# Nanobody edits at an acidic site on a DUF86 protein

The target, a bacterial DUF86 domain-containing protein, presents a largely helical site where carboxylates lie beside aromatic side chains. A binder must cover the nonpolar surface while compensating any acidic group that it shields from water. All structures and binding effects described here are computed predictions, not laboratory measurements.

Target sequence: MSETHNEARYCRRHIQDMIDYCQKVLSNTEGLDHEAFSTDTLVYDATLRNLELIGEAAIHIPGDLRDAHPEIYWRRFIATRNRLVHGYWGIDDDVIWDVIRTDVPRLLPELRNLLNEVNKESG

Starting nanobody: QVQLQESGGGLVQPGGSLRLSCAASGFPLSFLTHRWYRQAPGEEREFVAFISSSRGRTNYADSVKGRFTISRDNGKNTLYLQMNSLKPEDTAVYFCVAYRFGRVLSWGQGTQVTVSS

The two are predicted to dock like this:
Amino acid sequence: MSETHNEARYCRRHIQDMIDYCQKVLSNTEGLDHEAFSTDTLVYDATLRNLELIGEAAIHIPGDLRDAHPEIYWRRFIATRNRLVHGYWGIDDDVIWDVIRTDVPRLLPELRNLLNEVNKESG
Amino acid sequence: QVQLQESGGGLVQPGGSLRLSCAASGFPLSFLTHRWYRQAPGEEREFVAFISSSRGRTNYADSVKGRFTISRDNGKNTLYLQMNSLKPEDTAVYFCVAYRFGRVLSWGQGTQVTVSS
């Protein structure tokens, strides 16, 4: 019981971190079209950092919890993080833009639902 | 490391057409975003056209919409600007520019387009 509460708190922390980083990506890119984003060095750097942090937090969520929630694209965000950390070769601007415009907006409400479930189950 | 070289400029009459080329070496164009800019004597550099990386999405300055088309041939590693219905106000040096991660990676040296009767 004590170990289960600690595991839930650990999971809630990482889910909340993912939510916070998603919110930063959306707020920092608000109002930008693709052309404007792709020439804004400051926003681009902040976005890449936040995408990396989303994937990093996802790695720390237990595998069985991730497997129980296949509606969340865990592997896509972890793979994005891995590409950002380990290689320039496989990353192009359209992939980053698509993650910002499609994947992050989809992820955020799914994470909020997950956080609510974890909060209810642990009380 | 990316080197860009424009060509295809010249003198053309109003209503005429030109196709500019921008040959790239040192890096695949399909991973970069690209722009054409132009600069008339005594004026600030002006955005003309944008093409995104792998998906090839485009955007244009209002002054050239419907007349200019940006495109890319990944097999030749070359960017193009097809310019139709040319007007005297299109007279400028035209530059291709590559961006990566929000930063200018390389500029071409420019090619002169002169539209004169």
């Amino acid at each position: 019981m004590s170990e289960t509460h600690n595991e839930a708190r650990y999971c809630r922390r990482h889910i909340q971190d993912m939510i916070d980083y998603c919110q930063k990506v959306l707020s920092n890119t608000e109002g930008l079209d693709h052309e404007a984003f792709s020439t804004d060095t400051l926003v681009y750097d902040a976005t890449l950092r936040n995408l990396e942090l989303i994937g990093e937090a996802a790695i720390h969520i237990p595998g069985d919890l991730r497997d129980a929630h296949p509606e969340i694209y865990w592997r896509r965000f972890i793979a994005t993080r891995n590409r950002l950390v380990h290689g320039y070769w496989g990353i192009d601007d359209d992939v980053i833009w698509d993650v910002i415009r499609t994947d992050v907006p989809r992820l955020l409400p799914e994470l909020r639902n997950l956080l609510n479930e974890v909060n209810k189950e642990s009380g | 490391q990316v080197q860009l070289q424009e060509s295809g400029g010249g003198l053309v009459q109003p209503g005429g057409s030109l196709r500019l080329s921008c040959a790239a070496s040192g890096f695949p164009l399909s991973f970069l975003t690209h722009r054409w800019y132009r600069q008339a004597p005594g004026e600030e550099r002006e955005f003309v056209a944008f093409i995104s990386s792998s998906r090839g999405r485009t955007n244009y300055a209002d002054s050239v919409k419907g007349r200019f088309t940006i495109s890319r041939d990944n097999g030749k590693n070359t960017l193009y600007l097809q310019m139709n219905s040319l007007k005297p106000e299109d007279t400028a040096v035209y530059f291709c520019v590559a961006y990566r991660f929000g930063r200018v990676l390389s500029w071409g040296q420019g090619t002169q387009v002169t539209v004169s009767s």

Numbering is sequential along each chain and follows no antibody scheme. Each mutant is made from and compared with the template, the best design so far.

## 1. Phe50Leu

Phe50 in the binder's CDR2 rests against target His34 and Glu35. With leucine, predicted binding is far weaker, and no reliable pose emerges. A flat aromatic face probably covers this helix better than a smaller, branched side chain.

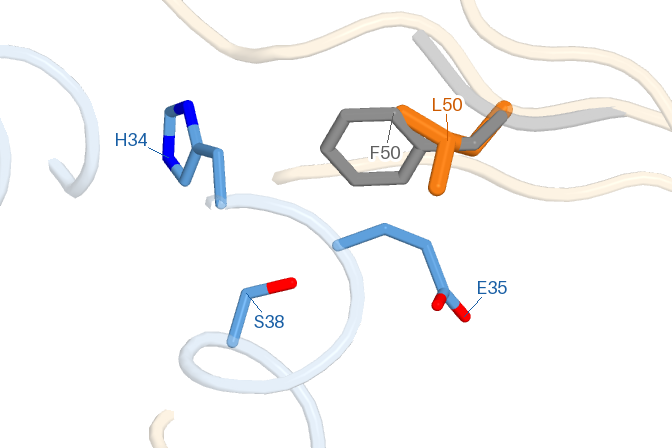
Phe50Leu overlaid on the template pose near His34, Glu35 and Ser38, with the old side chain gray, the new one orange and target residues blue. Only one of the repeated predictions is pictured each time, with dashes for its possible hydrogen bonds; the text goes by what most predictions agree on, which may be fewer bonds.

## 2. Ser52Ala

Ser52 in CDR2 hydrogen bonds to target Asp94. The alanine mutant ranks far worse and cannot be placed with confidence. Since only a hydroxyl is removed, its bond to the carboxylate appears important.

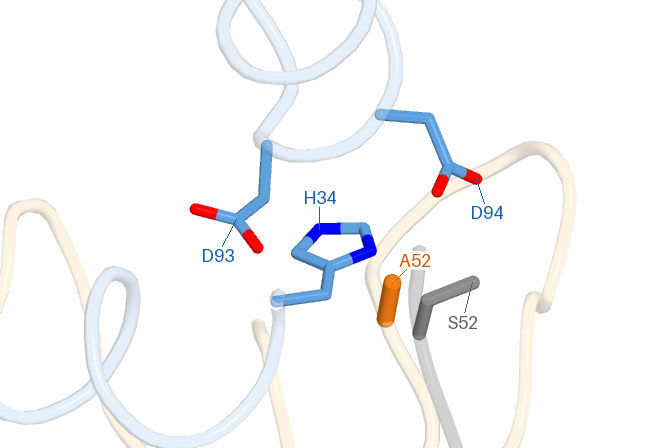
Ser52Ala beside target His34, Asp93 and Asp94.

## 3. Phe101Tyr

Phe101 in CDR3 contacts target Tyr44, Leu48, Tyr88 and Ile91. The predicted effect of tyrosine is negative. The new ring keeps only Tyr44 and Ile91, and binder Arg100 loses its hydrogen bond to the Tyr88 backbone. This largely nonpolar patch may accommodate the added hydroxyl poorly.

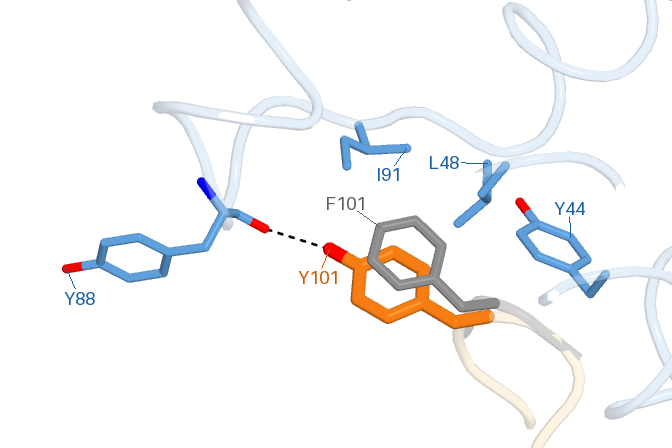
Phe101Tyr among target Tyr44, Leu48, Tyr88 and Ile91.

## 4. Gly102Leu/Arg103Gln

In CDR3, the Gly102 backbone hydrogen bonds to target Thr41, while Arg103 lies against Thr41 and forms a salt bridge with Asp45. The modelled interface deteriorates sharply, leaving no dependable pose. Crowding at 102 or lost charge at 103 could each be responsible.

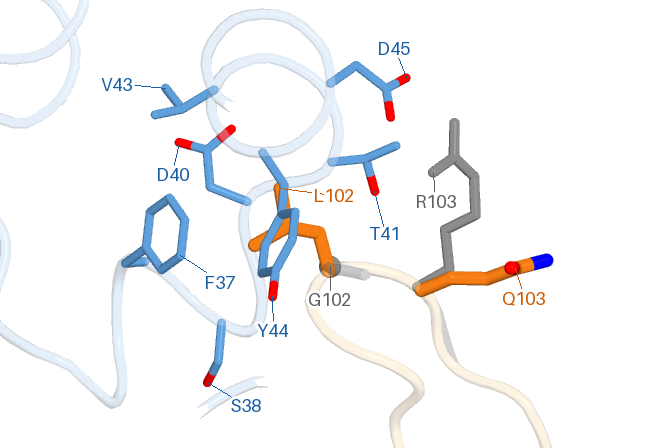
Gly102Leu/Arg103Gln overlaid on the template pose near target Thr41, Tyr44 and Asp45.

## 5. Ser53Lys

Ser53 in CDR2 hydrogen bonds to target Asp92 and Asp94 and to the backbone of Asp93 and Asp94. Predicted affinity is far lower with lysine, and the pose is uncertain. Despite its complementary charge, lysine is probably too long to reproduce this close network.

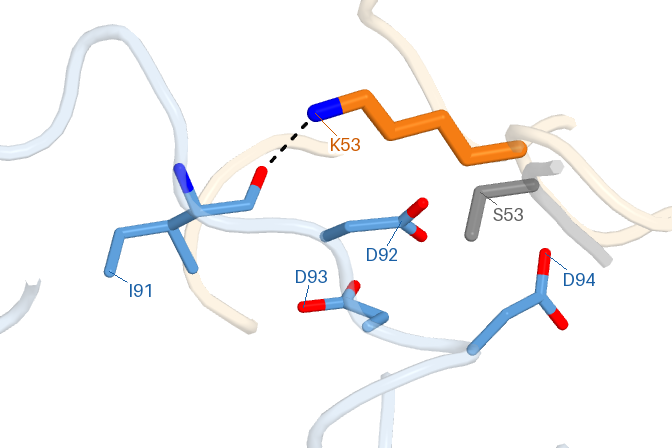
Ser53Lys beside target Asp92, Asp93 and Asp94.

## 6. Ser54Leu/Asn59Arg/Gly102Ser

Binder Ser54 hydrogen bonds to target Asp92 and, through its backbone, to Asp94. Asn59 grazes target Asp33 and Glu35, and Gly102 bonds to Thr41. The mutant ranks far worse, with no trustworthy placement. As in mutant 4, losing Gly102 may strain CDR3, but neither mutant isolates that change.

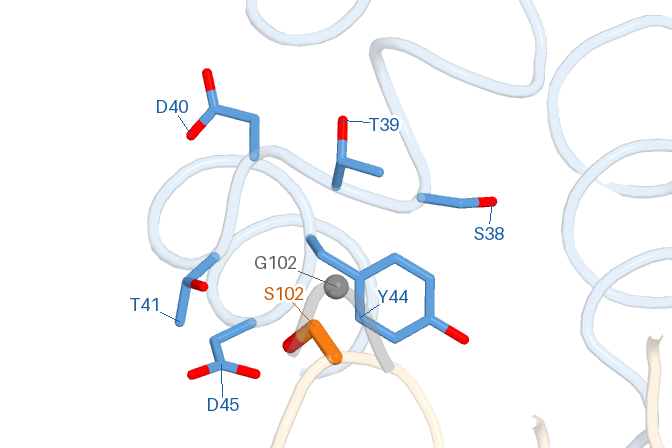
Gly102Ser near target Ser38, Thr41 and Tyr44.

## 7. Arg35Asn/Arg55Tyr/Arg100Phe

Binder Arg35 pairs with target Glu35, hydrogen bonds to Ser38 and touches Thr39. Arg55 contacts target Asp94 and pairs with Asp98, while Arg100 bonds to the Tyr88 backbone. Predicted binding is much weaker, and the model settles on no clear pose. Removing so much positive charge may be costly at an acidic site, though a single edit could dominate.

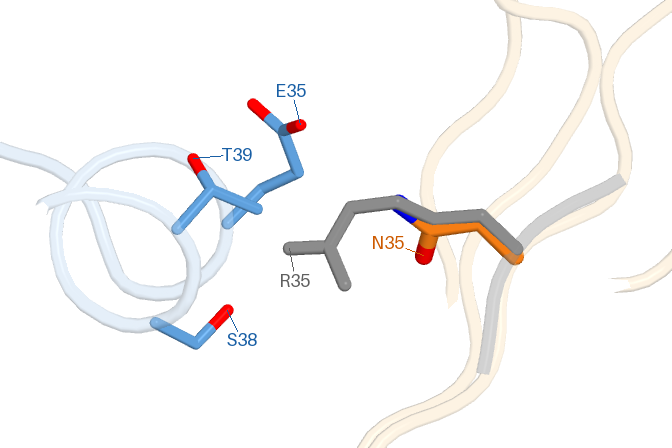
Arg35Asn overlaid on the template pose near target Glu35, Ser38 and Thr39.

## 8. Phe50Trp/Tyr99His/Phe101Thr

Binder Phe50 covers target His34 and Glu35, Tyr99 touches Thr39, and Phe101 occupies the patch around Tyr44. The mutant ranks about the same, so the template stays. Trp50 adds packing and a hydrogen bond to Ser38, His99 keeps Thr39, and Thr101 retains the patch apart from Tyr88. A ring at 101 seems dispensable, although gains and losses may cancel.

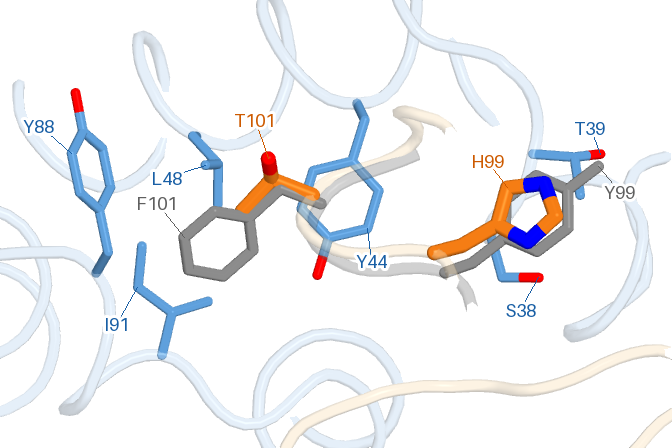
Tyr99His/Phe101Thr near target Thr39, Tyr44, Leu48 and Ile91.

## 9. Ser52Asp/Ser53Lys/Phe101Tyr

Binder Ser52 and Ser53 bond to the target's Asp92–Asp94 segment, and Phe101 sits against the Tyr44 patch. The predicted effect is strongly negative, and the pose is unresolved. Two of these edits are already unfavorable alone, and Asp52 would probably add repulsion from Asp94.

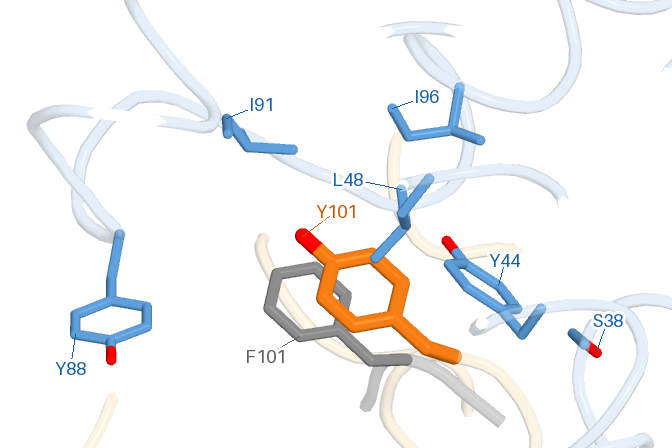
Phe101Tyr overlaid on the template pose near target Tyr44, Leu48, Tyr88 and Ile91.

## 10. Thr33Leu/Arg57Tyr

Thr33 in CDR1 touches target Asp93, and Arg57 in CDR2 forms salt bridges with Asp94 and Asp98. Predicted affinity is lower. Leu33 still touches Asp93, while Tyr57 lies against His34 and Asp94 and hydrogen bonds to Asp98. A neutral phenol may be a poor substitute for the salt bridges, but Leu33 and shifted contacts elsewhere could also contribute.

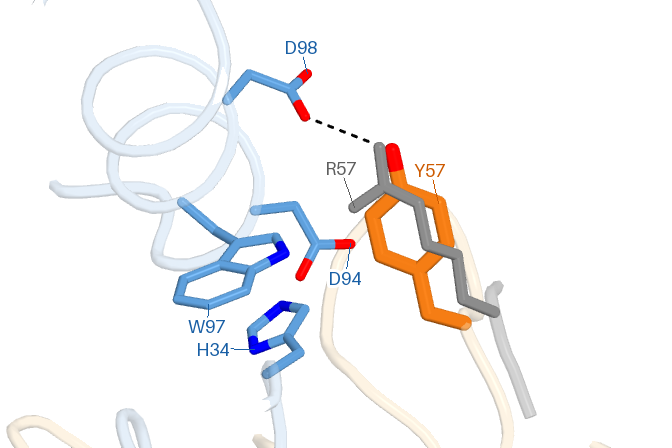
Arg57Tyr near target His34, Asp94 and Asp98.

## 11. Phe31Tyr

Phe31 in CDR1 only brushes target Trp89 and Asp93. Predicted binding is essentially unchanged, and the starting design remains the template. Tyr31 also approaches Gly90 and Asp92 without firm contact, suggesting a peripheral position.

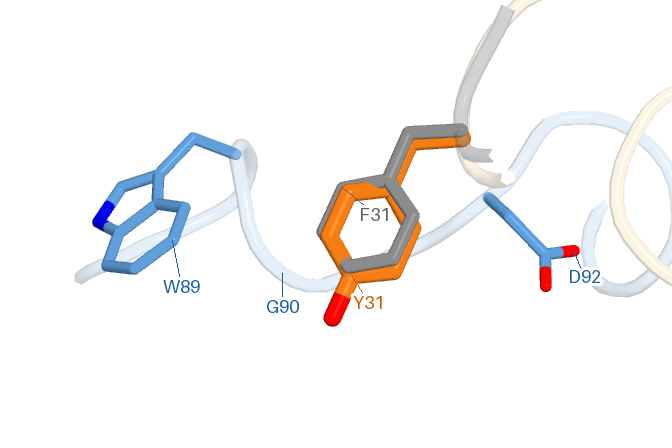
Phe31Tyr near target Trp89, Gly90 and Asp92.

## 12. Arg35Asn/Arg55Phe/Tyr99His

Binder Arg35 and Arg55 form salt bridges with target Glu35 and Asp98, respectively, and Tyr99 touches Thr39. The mutant ranks better and becomes the template.

Both bridges disappear, and Asn35 scarcely reaches the target, but Phe55 keeps the Asp94 contacts and His99 keeps Thr39. Target Ser38 gains packing from Phe50 and a backbone hydrogen bond with Gly102, while binder Ser53, Arg100 and Phe101 lose contacts. Closer seating at Ser38 may help, though the contacts do not clearly explain the gain. Arg35Asn is tolerated here, which shifts suspicion in mutant 7 toward the other edits.

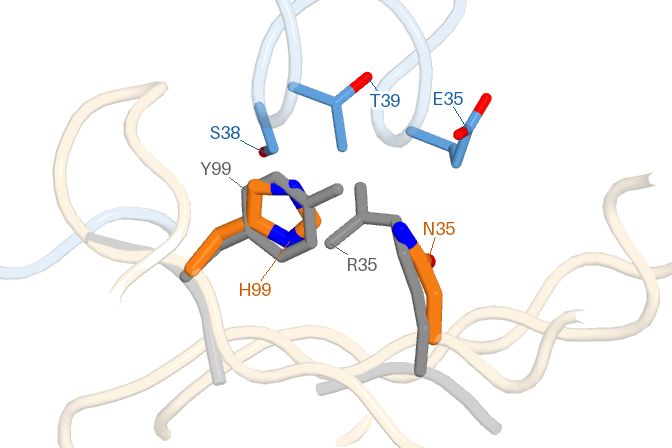
Arg35Asn/Tyr99His beside target Glu35, Ser38 and Thr39.

## 13. Phe101Gly

In this template, binder Phe101 contacts target Tyr44 and Tyr88. The modelled interface improves, and glycine is carried forward. The Gly101 backbone and Thr33 now hydrogen bond to target Asp93, and Phe27 meets Trp89. Ser53 regains Asp92, although it and Arg57 each give up an interaction with Asp94. Removing the ring probably lets CDR3 settle toward Asp93.

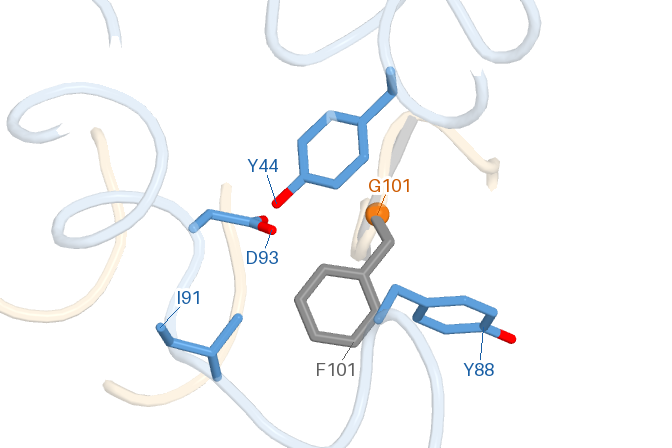
Phe101Gly near target Tyr44, Tyr88, Ile91 and Asp93.

## 14. Arg100Pro

Binder Arg100 now hydrogen bonds to the backbone of target Tyr88, Trp89 and Ile91 and lies against both aromatic residues. With proline, predicted affinity is far lower, and no credible pose remains. Proline cannot donate these bonds and may also distort CDR3.

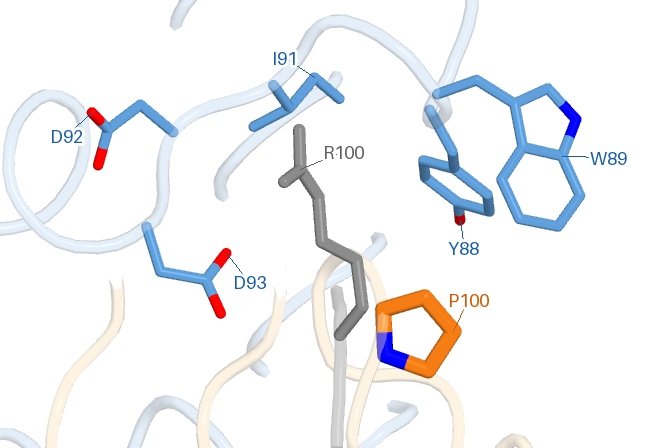
Arg100Pro beside target Tyr88, Trp89 and Ile91.

## 15. Ser54Lys/His99Phe

Binder Ser54 bonds to target Asp92 and, through its backbone, Asp94, while His99 touches Thr39. Predicted binding is stronger, and both edits enter the template. Lys54 loses the Asp92 bond but keeps the backbone bond and rests against Asp94, and Phe99 stays on Thr39. Elsewhere, binder Asn35 hydrogen bonds to target Glu35, Arg57 regains its Asp94 salt bridge, and Arg100 forms one with Asp93. The benefit may be indirect and cannot be assigned to either edit alone.

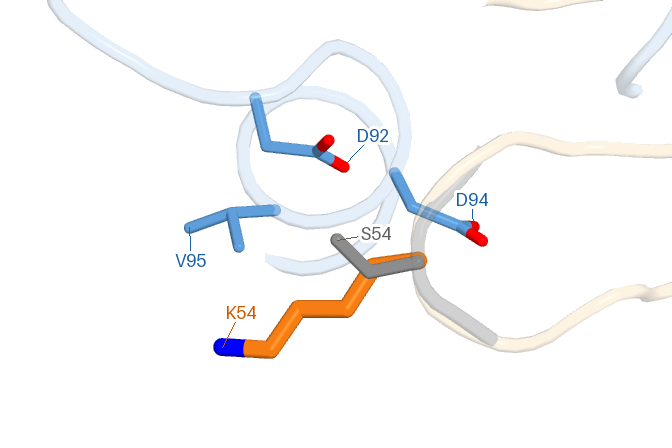
Ser54Lys near target Asp92, Asp94 and Val95.

## 16. Phe55Arg/Gly101Phe

These edits restore two starting residues. Binder Phe55 contacts target Asp94, and the Gly101 backbone bonds to Asp93. The mutant ranks far worse. Arg55 recovers the Asp98 salt bridge and Phe101 touches Tyr44 and Ile91, but positions 33 and 101 lose their hydrogen bonds to Asp93. Given mutant 13, the ring at 101 is a likely cause, although Arg55 may contribute.

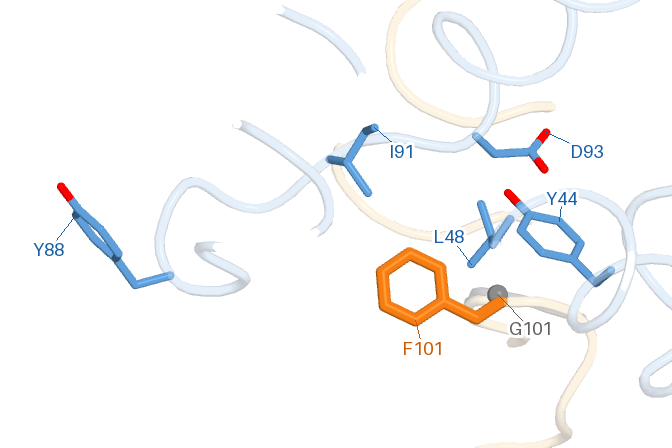
Gly101Phe near target Tyr44, Ile91 and Asp93.

## The final design and the preferences of the site

Mutant 15 is the best design overall. It carries Arg35Asn/Ser54Lys/Arg55Phe/Tyr99Phe/Phe101Gly, ranks far better than the start and has a confidently predicted interface.

Final sequence: QVQLQESGGGLVQPGGSLRLSCAASGFPLSFLTHNWYRQAPGEEREFVAFISSKFGRTNYADSVKGRFTISRDNGKNTLYLQMNSLKPEDTAVYFCVAFRGGRVLSWGQGTQVTVSS

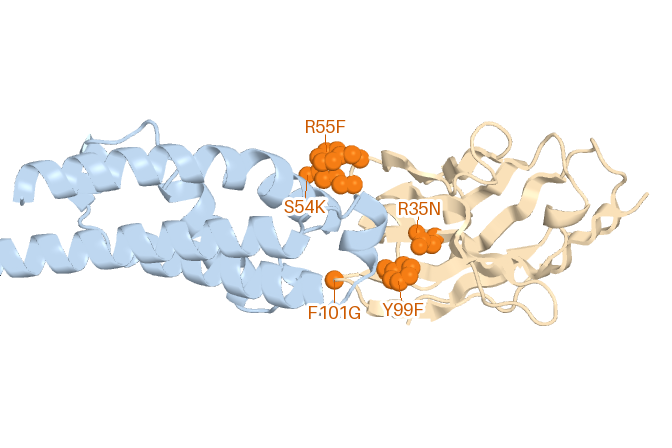
The final complex, with the target pale blue, the binder pale orange and side chains that differ from the start as orange spheres.

The predictions favor well-placed hydrogen bond donors around target Asp92–Asp94: small serines at binder positions 52 and 53, supported by Thr33 and the backbone of 54, 55 and 101. They also favor an aromatic ring at 50 against the target's His34 helix, glycine at 101, and arginine at 100 to engage the Tyr88–Ile91 backbone. Keeping Arg57, Gly102 and Arg103 and adopting Asn35, Lys54, Phe55 and Phe99 are supported only by combined edits.

The changes to avoid, according to the model, are leucine at 50, loss of either serine at 52 or 53, proline at 100 and a large ring at 101. Positive charge alone is a poor guide to predicted affinity: lysine is accepted at 54 but not at 53, and a design can rank better while giving up salt bridges.